A proline set into a helix, its ring offering a small nonpolar surface, lay at the centre of the site on our target, a PadR family transcriptional regulator from Fervidicoccus fontis. Every structure and binding change here came from computation; none was observed in an experiment.

The target: MPKRRKKEDYIFEDSKRIMQKGGFKMILMYFLEEKSMSGYEIMKTIESYFNGEYSPSPGIVYPTLQMLEEVEFVKSQAIGNKKIYMLTEKGKKYLEENREEVEAILRKIREVSSLKDNTIFNSLKKLIGTLHLYSSEINEEKAKAVTEILDDARKKIIKIFEGDQNG

The starting design, a 74-residue minibinder: MKEFEELVELLLSGDKDDYKEAYKRFKKSLKDSDDIAEVYGNENGEISEETYEKLFKNFAKEAGFDYEEYLEDQ

The predicted pose of the binder on its target:
Amino acid sequence: MPKRRKKEDYIFEDSKRIMQKGGFKMILMYFLEEKSMSGYEIMKTIESYFNGEYSPSPGIVYPTLQMLEEVEFVKSQAIGNKKIYMLTEKGKKYLEENREEVEAILRKIREVSSLKDNTIFNSLKKLIGTLHLYSSEINEEKAKAVTEILDDARKKIIKIFEGDQNG
Amino acid sequence: MKEFEELVELLLSGDKDDYKEAYKRFKKSLKDSDDIAEVYGNENGEISEETYEKLFKNFAKEAGFDYEEYLEDQ
Repeated sequence: MPKRRKKEDYIFEDSKRIMQKGGFKMILMYFLEEKSMSGYEIMKTIESYFNGEYSPSPGIVYPTLQMLEEVEFVKSQAIGNKKIYMLTEKGKKYLEENREEVEAILRKIREVSSLKDNTIFNSLKKLIGTLHLYSSEINEEKAKAVTEILDDARKKIIKIFEGDQNG
Repeated sequence: MKEFEELVELLLSGDKDDYKEAYKRFKKSLKDSDDIAEVYGNENGEISEETYEKLFKNFAKEAGFDYEEYLEDQ
């Protein structure tokens, strides 16, 4: 039986899955280890660390901080009109016991963000937009022609990555 | 940060429909979070509407939303 493609071959979905599979809590704790911060400051720090390529939603950041406080990995303190979050000793222990996993998660997000470089993903977005623009005008003959163009492009892209080094 | 600013703008409008829209967008980000389901979910990993509302209210208060003023206008 031929082997199915690995999850890592699905570039567009990897960053969402990492965040949904519990990786986001470790990212939050990683950054709180360096500096106590408000929820807003955490979002800015993460966005800056990934050069704007990943910008976490308040709908993930704030509930995750609230969850981390509930399980006592994080505590908060009101300073002025802001709520400042910091790691507890329990949270620091958890992060250290999982250091290799945290660093692997950060590395994977950086790799996915690099593949979302403006050049390649902009070209892909333009292609999808063109297909959408003409979607109501596609008959059987045009669908066949477009499919052949896309299959040829796919084969050429594969050739770029499977060059002489496989020989 | 654009999404944060948009949620705050919806909340600051004071309009009931904008509040519901902010809540809907906030809740959408949580739908597949294993961490939140593990802590707040039932035996099947299902998160109650009450829990979603509590999480959103805590966010809104932290973002500066005045619930007393909002409720008085309703």

That proline was the target's Pro63, and its helix also carried Pro58, Tyr62, Gln66 and Met67. Each round tested substitutions in the binder against the incumbent, the best design so far.

## Round 1: N58E

N58E left predicted binding essentially unchanged. In the binder's fourth helix, Asn58 had hydrogen-bonded to the target's Gln66. Glutamate still touched Gln66 but lost that bond, and the backbone bond from binder Leu55 to Gln66 also went. Neither seemed essential, though the starting design remained the incumbent.

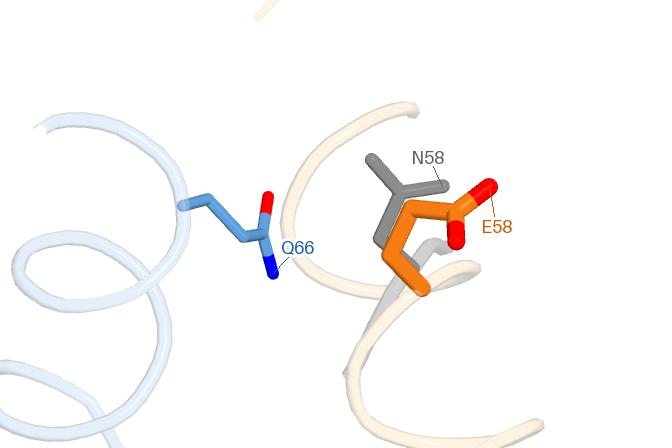
N58E beside the target's Gln66, with the old side chain gray, the new one orange and target residues blue. Throughout, dashed lines are the polar contacts of just the one model drawn; only those that persist from model to model count as bonds in the text.

## Round 2: E3V

With E3V, the design was predicted to bind more weakly. Glu3, in the binder's first helix, had hydrogen-bonded to the target's Ser57 and rested against Pro58. Valine's side chain cannot make that bond, a possible cause, although the variant could not be placed reliably.

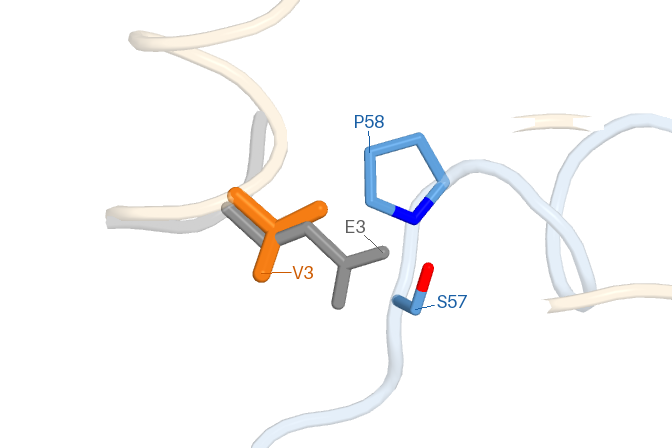
E3V with the target's Ser57 and Pro58.

## Round 3: F26Y

F26Y was predicted to impair binding severely. From the binder's second helix, Phe26 had covered the target's Pro58, Gly59 and Pro63. The variant's position was uncertain, but that largely nonpolar patch may have offered the added hydroxyl neither room nor a partner.

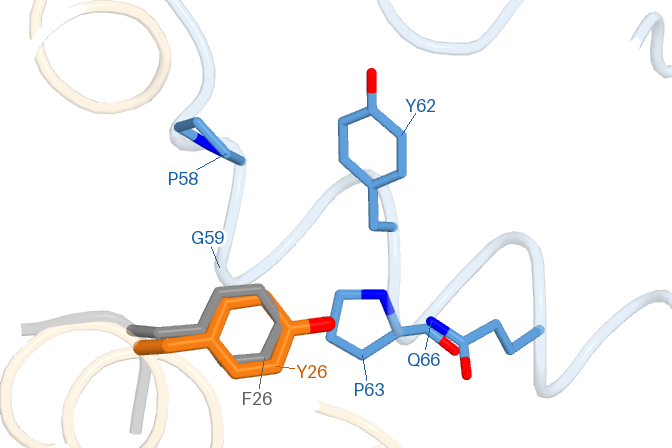
F26Y laid onto the earlier design's pose, near target Pro58, Gly59, Tyr62, Pro63 and Gln66.

## Round 4: D34H and I36A

Together, D34H and I36A underperformed in silico. In the binder's third helix, Asp34 had formed a backbone-to-backbone hydrogen bond with the target's Gln20 and touched Lys21, while Ile36 lay against the target's Pro63 and Met67. Alanine offers much less nonpolar surface, but no dependable complex emerged, and either substitution could have been responsible.

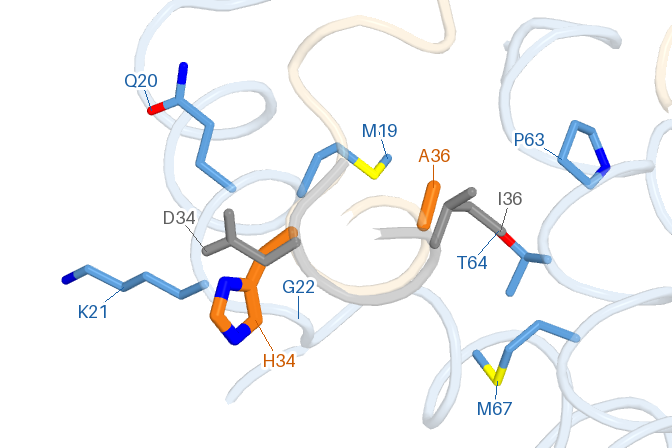
D34H and I36A amid target residues including Gln20, Lys21, Pro63 and Met67.

## Round 5: E3H

E3H made the modelled interaction much weaker and left the binding geometry unresolved. Histidine can form hydrogen bonds, but its rigid ring perhaps could not reach the target's Ser57 as the flexible glutamate had.

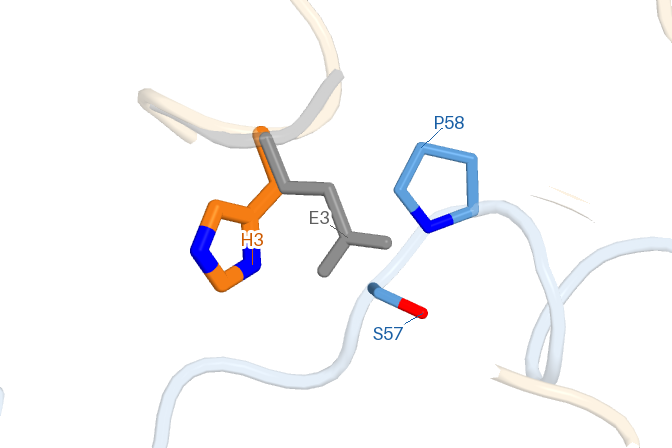
E3H beside the target's Ser57 and Pro58.

## Round 6: I36V

I36V was predicted to improve binding, and the variant became the incumbent. One carbon smaller than isoleucine, the binder's Val36 kept the contact with target Pro63 and gave up the one with Met67. A compact branched side chain may have fitted more comfortably, but the contacts alone did not explain the gain.

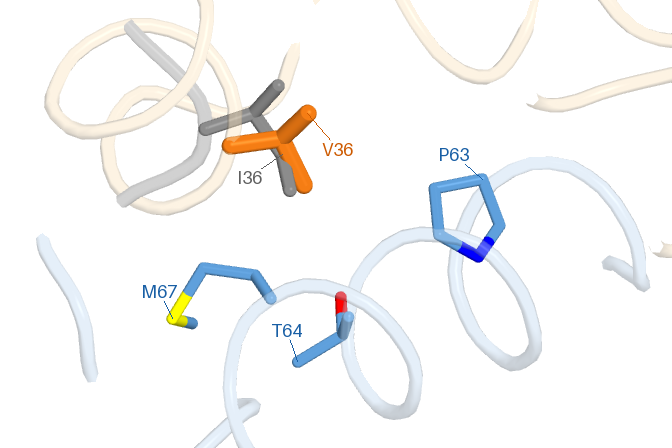
I36V with the target's Pro63, Thr64 and Met67.

## Round 7: M1V and F4I

The variant carrying M1V and F4I was predicted to bind far more weakly. The binder's terminal Met1 had lain along the target's Tyr40 and Met43, with a backbone bond to Ser55. Nearby, binder Phe4 had nestled among target Tyr40, Met43, Pro58 and Tyr62. Shorter, branched replacements plausibly left this hydrophobic surface underfilled, though their placement was unclear and their effects inseparable.

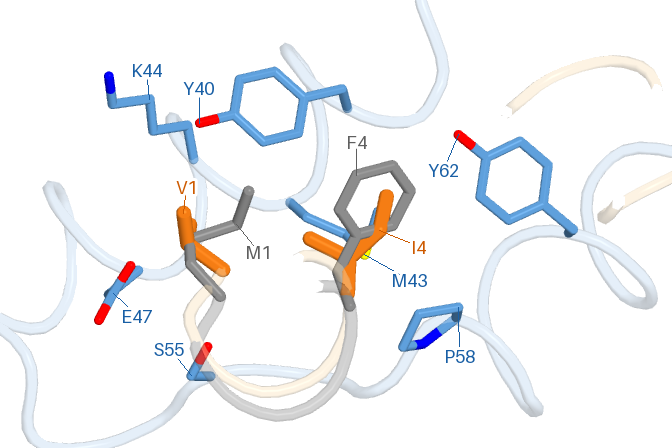
M1V and F4I near target residues including Tyr40, Met43, Ser55, Pro58 and Tyr62.

## Round 8: F4L and D35L

Pairing F4L with D35L was predicted to diminish binding sharply. Leucine removed the binder's aromatic ring beside the target's Tyr40 and Tyr62. In the binder's third helix, the other leucine removed the charge with which Asp35 had formed a salt bridge to target Lys25. Either loss could have mattered, and no trustworthy structure distinguished them.

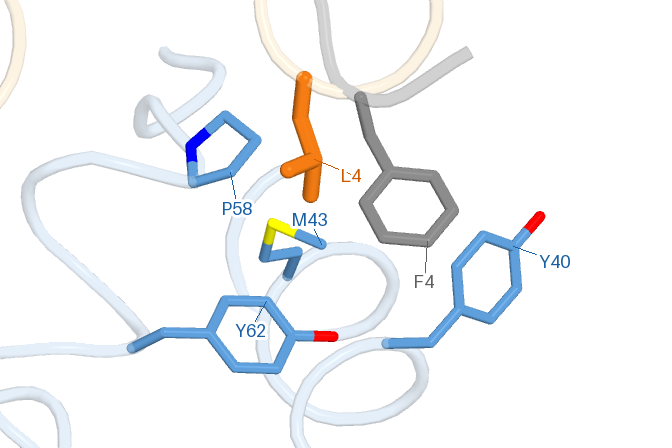
F4L laid onto the earlier design's pose, among target Tyr40, Met43, Pro58 and Tyr62.

## Round 9: L30H

L30H underperformed badly in silico. Leu30, in the binder's second helix, had pressed against the target's Pro63. The new arrangement was uncertain, but a flat, polar ring was probably a poor substitute for an aliphatic side chain there.

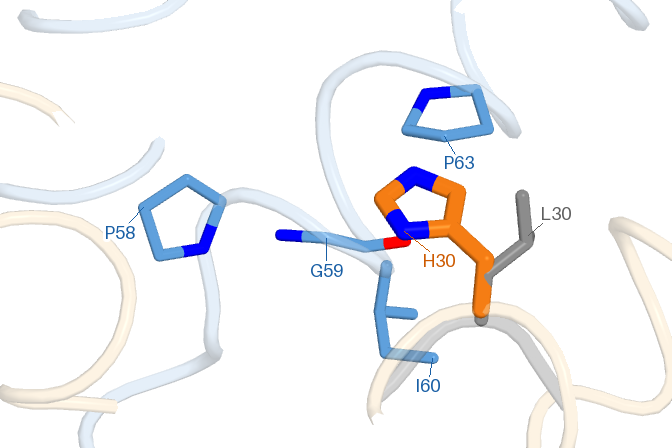
L30H laid onto the earlier design's pose, near target Pro58, Gly59, Ile60 and Pro63.

## Round 10: S33A and E62D

After S33A and E62D, the modelled interaction became far weaker. The binder's loop residue Ser33 had only grazed the target's Gln20, Ile60 and Thr64. Binder Glu62, in the fourth helix, had contacted target Tyr62 and Lys83 and hydrogen-bonded to Tyr85. Aspartate may have fallen short of these partners, but the substitutions came together and yielded no reliable pose.

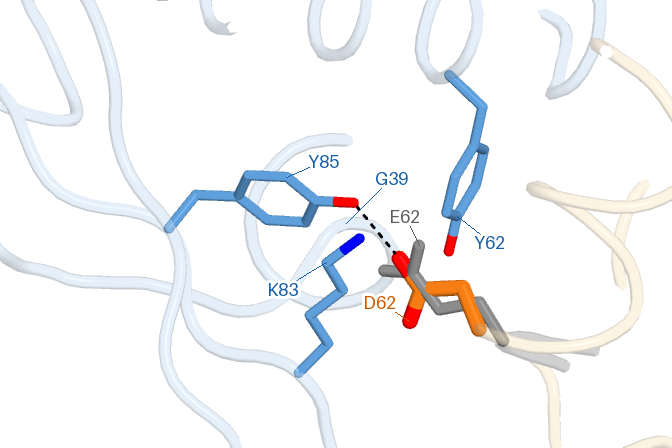
E62D with the target's Gly39, Tyr62, Lys83 and Tyr85.

## Round 11: E3D

E3D was predicted to impair binding. The binder's Asp3 still touched target Ser57 but lost both the hydrogen bond and the contact with Pro58. Since charge was preserved, this result and those for valine and histidine suggested that glutamate's reach and flexibility mattered.

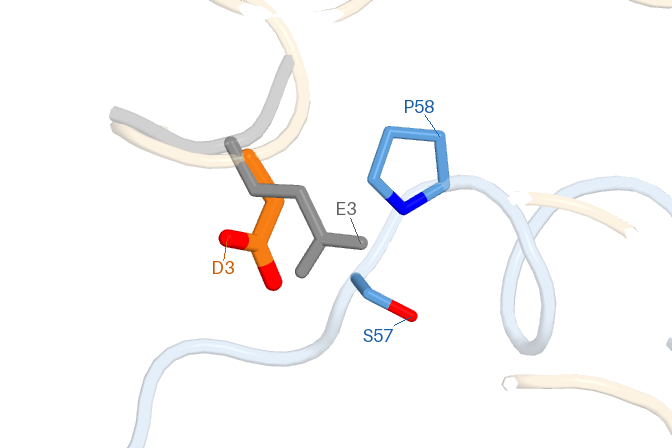
E3D next to the target's Ser57 and Pro58.

## Round 12: F59W

With F59W, the design was predicted to bind much more weakly. In the binder's fourth helix, tryptophan met the same target residues as phenylalanine, Pro58 and Tyr62. Elsewhere, binder Met1 reached target Glu47 and binder Glu5 hydrogen-bonded to target Tyr40, while binder Leu55 lost its backbone bond to target Gln66. The larger ring may have shifted the binder, though these changes did not clearly account for so large a penalty.

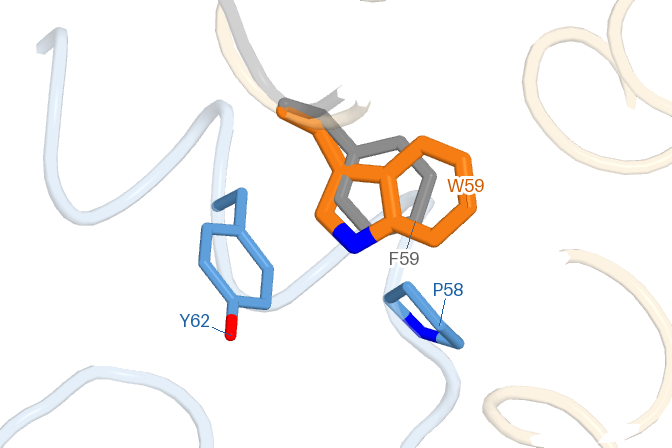
F59W against the target's Pro58 and Tyr62.

## Round 13: S29D and S33Y

The combination of S29D and S33Y was predicted to boost binding, and it joined I36V in the new incumbent. In the binder's second helix, Ser29 had hydrogen-bonded to target Ser57 and touched Gly59; aspartate merely brushed Ile60. In the following loop, however, Tyr33 settled against the target's Met19, Gln20, Phe24 and Ile60, where serine had made little contact.

The binder's Val36 also moved from target Pro63 to Thr64, and binder Tyr40 gained a hydrogen bond to the backbone of target Met67. Covering the mostly hydrophobic patch with an aromatic ring was a plausible explanation, but neither substitution was tested alone.

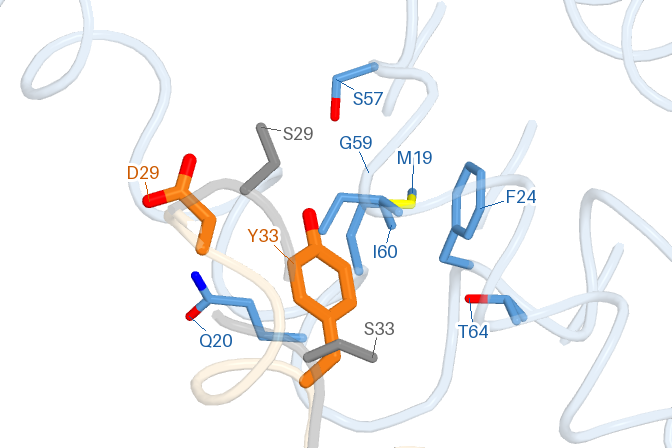
S33Y and S29D among target Met19, Gln20, Phe24, Ser57, Gly59, Ile60 and Thr64.

## Round 14: D35E and D73E

D35E with D73E weakened the modelled interaction. The binder's Glu35 preserved the salt bridge to target Lys25 but lost aspartate's contact with Met67, while binder Leu30 picked up target Ile60. Position 73, in the binder's last helix, had no persistent target contact in either form. That pointed to a poorer fit at position 35, without proving it.

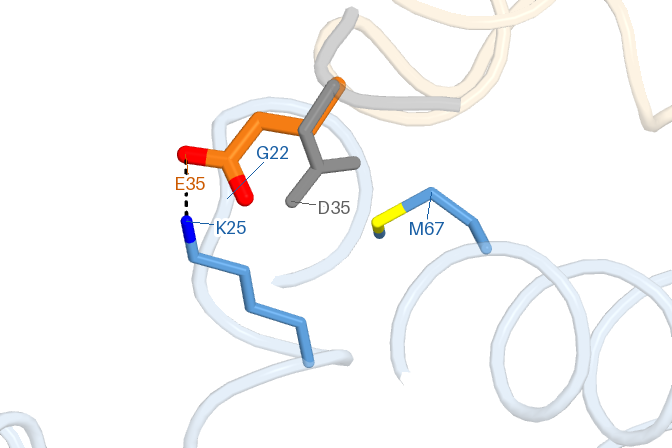
D35E near the target's Gly22, Lys25 and Met67.

## Round 15: L30F

L30F was predicted to diminish binding greatly. Phenylalanine still touched the target's Pro63, but binder Asp35 lost its contact with target Met67. As with histidine, a rigid ring may not have fitted the space that leucine occupied, so hydrophobicity alone appeared insufficient.

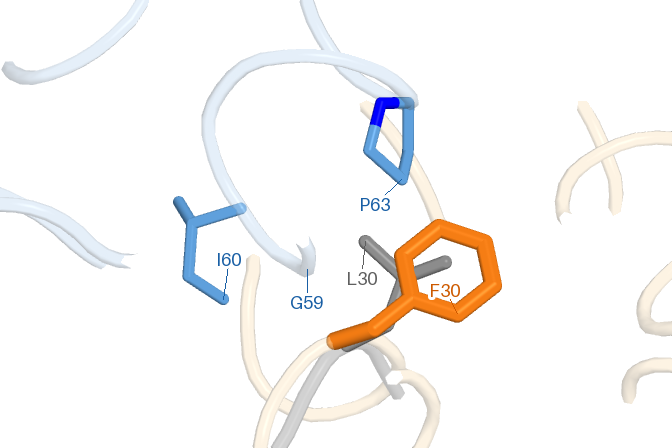
L30F with the target's Gly59, Ile60 and Pro63.

## Round 16: E3D and L30Y

E3D combined with L30Y underperformed heavily in silico. In this incumbent, the binder's Glu3 simply rested on target Ser57, and binder Leu30 on target Pro63. The variant could not be positioned with confidence. Both substitutions echoed earlier setbacks, a shortened acid and a ring replacing leucine, but their shares remained unknown.

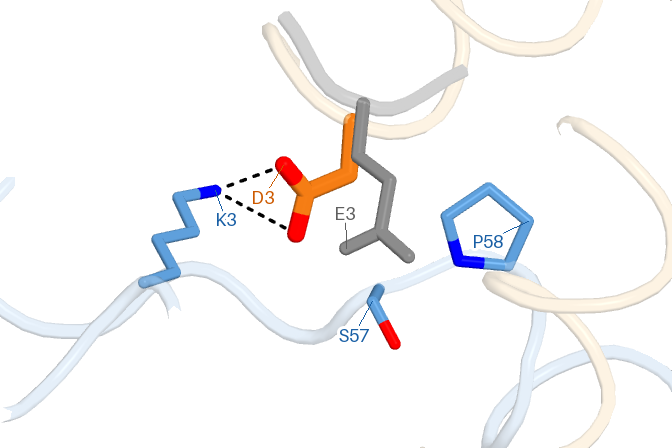
E3D near the target's Lys3, Ser57 and Pro58.

## The final design

The best design came from round 13 and carried S29D, S33Y and I36V. It was predicted to bind far more tightly than the start, with a confidently modelled interface.

Its sequence: MKEFEELVELLLSGDKDDYKEAYKRFKKDLKDYDDVAEVYGNENGEISEETYEKLFKNFAKEAGFDYEEYLEDQ

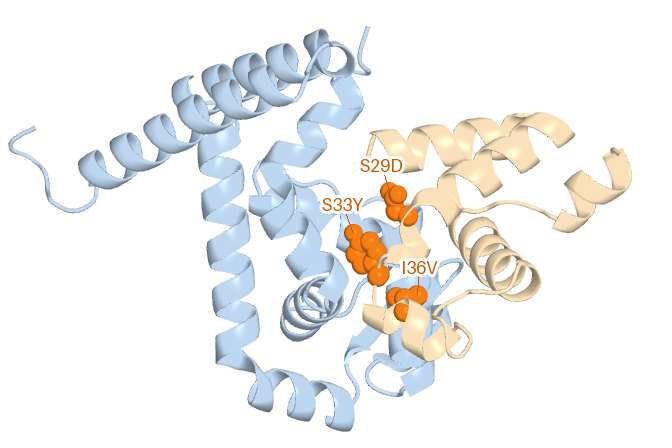
The final complex, with the target pale blue, the binder pale orange and side chains differing from the start as orange spheres.

## What the target wanted

The predictions favored closely fitted nonpolar side chains along the target's proline-bearing helix: binder Phe26 over Pro58 and Pro63, Leu30 on Pro63, Phe59 against Pro58 and Tyr62, and a compact valine at binder position 36. On the flanks, with evidence only from paired substitutions, they favored binder Met1 and Phe4 against target Tyr40 and Met43, and binder Tyr33, accompanied by Asp29, on the patch around target Phe24.

Among polar positions, they favored the binder's long Glu3 beside target Ser57 and, less certainly, its Asp35 at target Lys25 and Glu62 at target Tyr85. Binder position 58 tolerated either asparagine or glutamate. The changes to avoid, by these predictions, were rings at binder position 30, an added hydroxyl at 26, a larger ring at 59, and changes in the length of the interface acids at 3, 35 and 62, even with their charge preserved.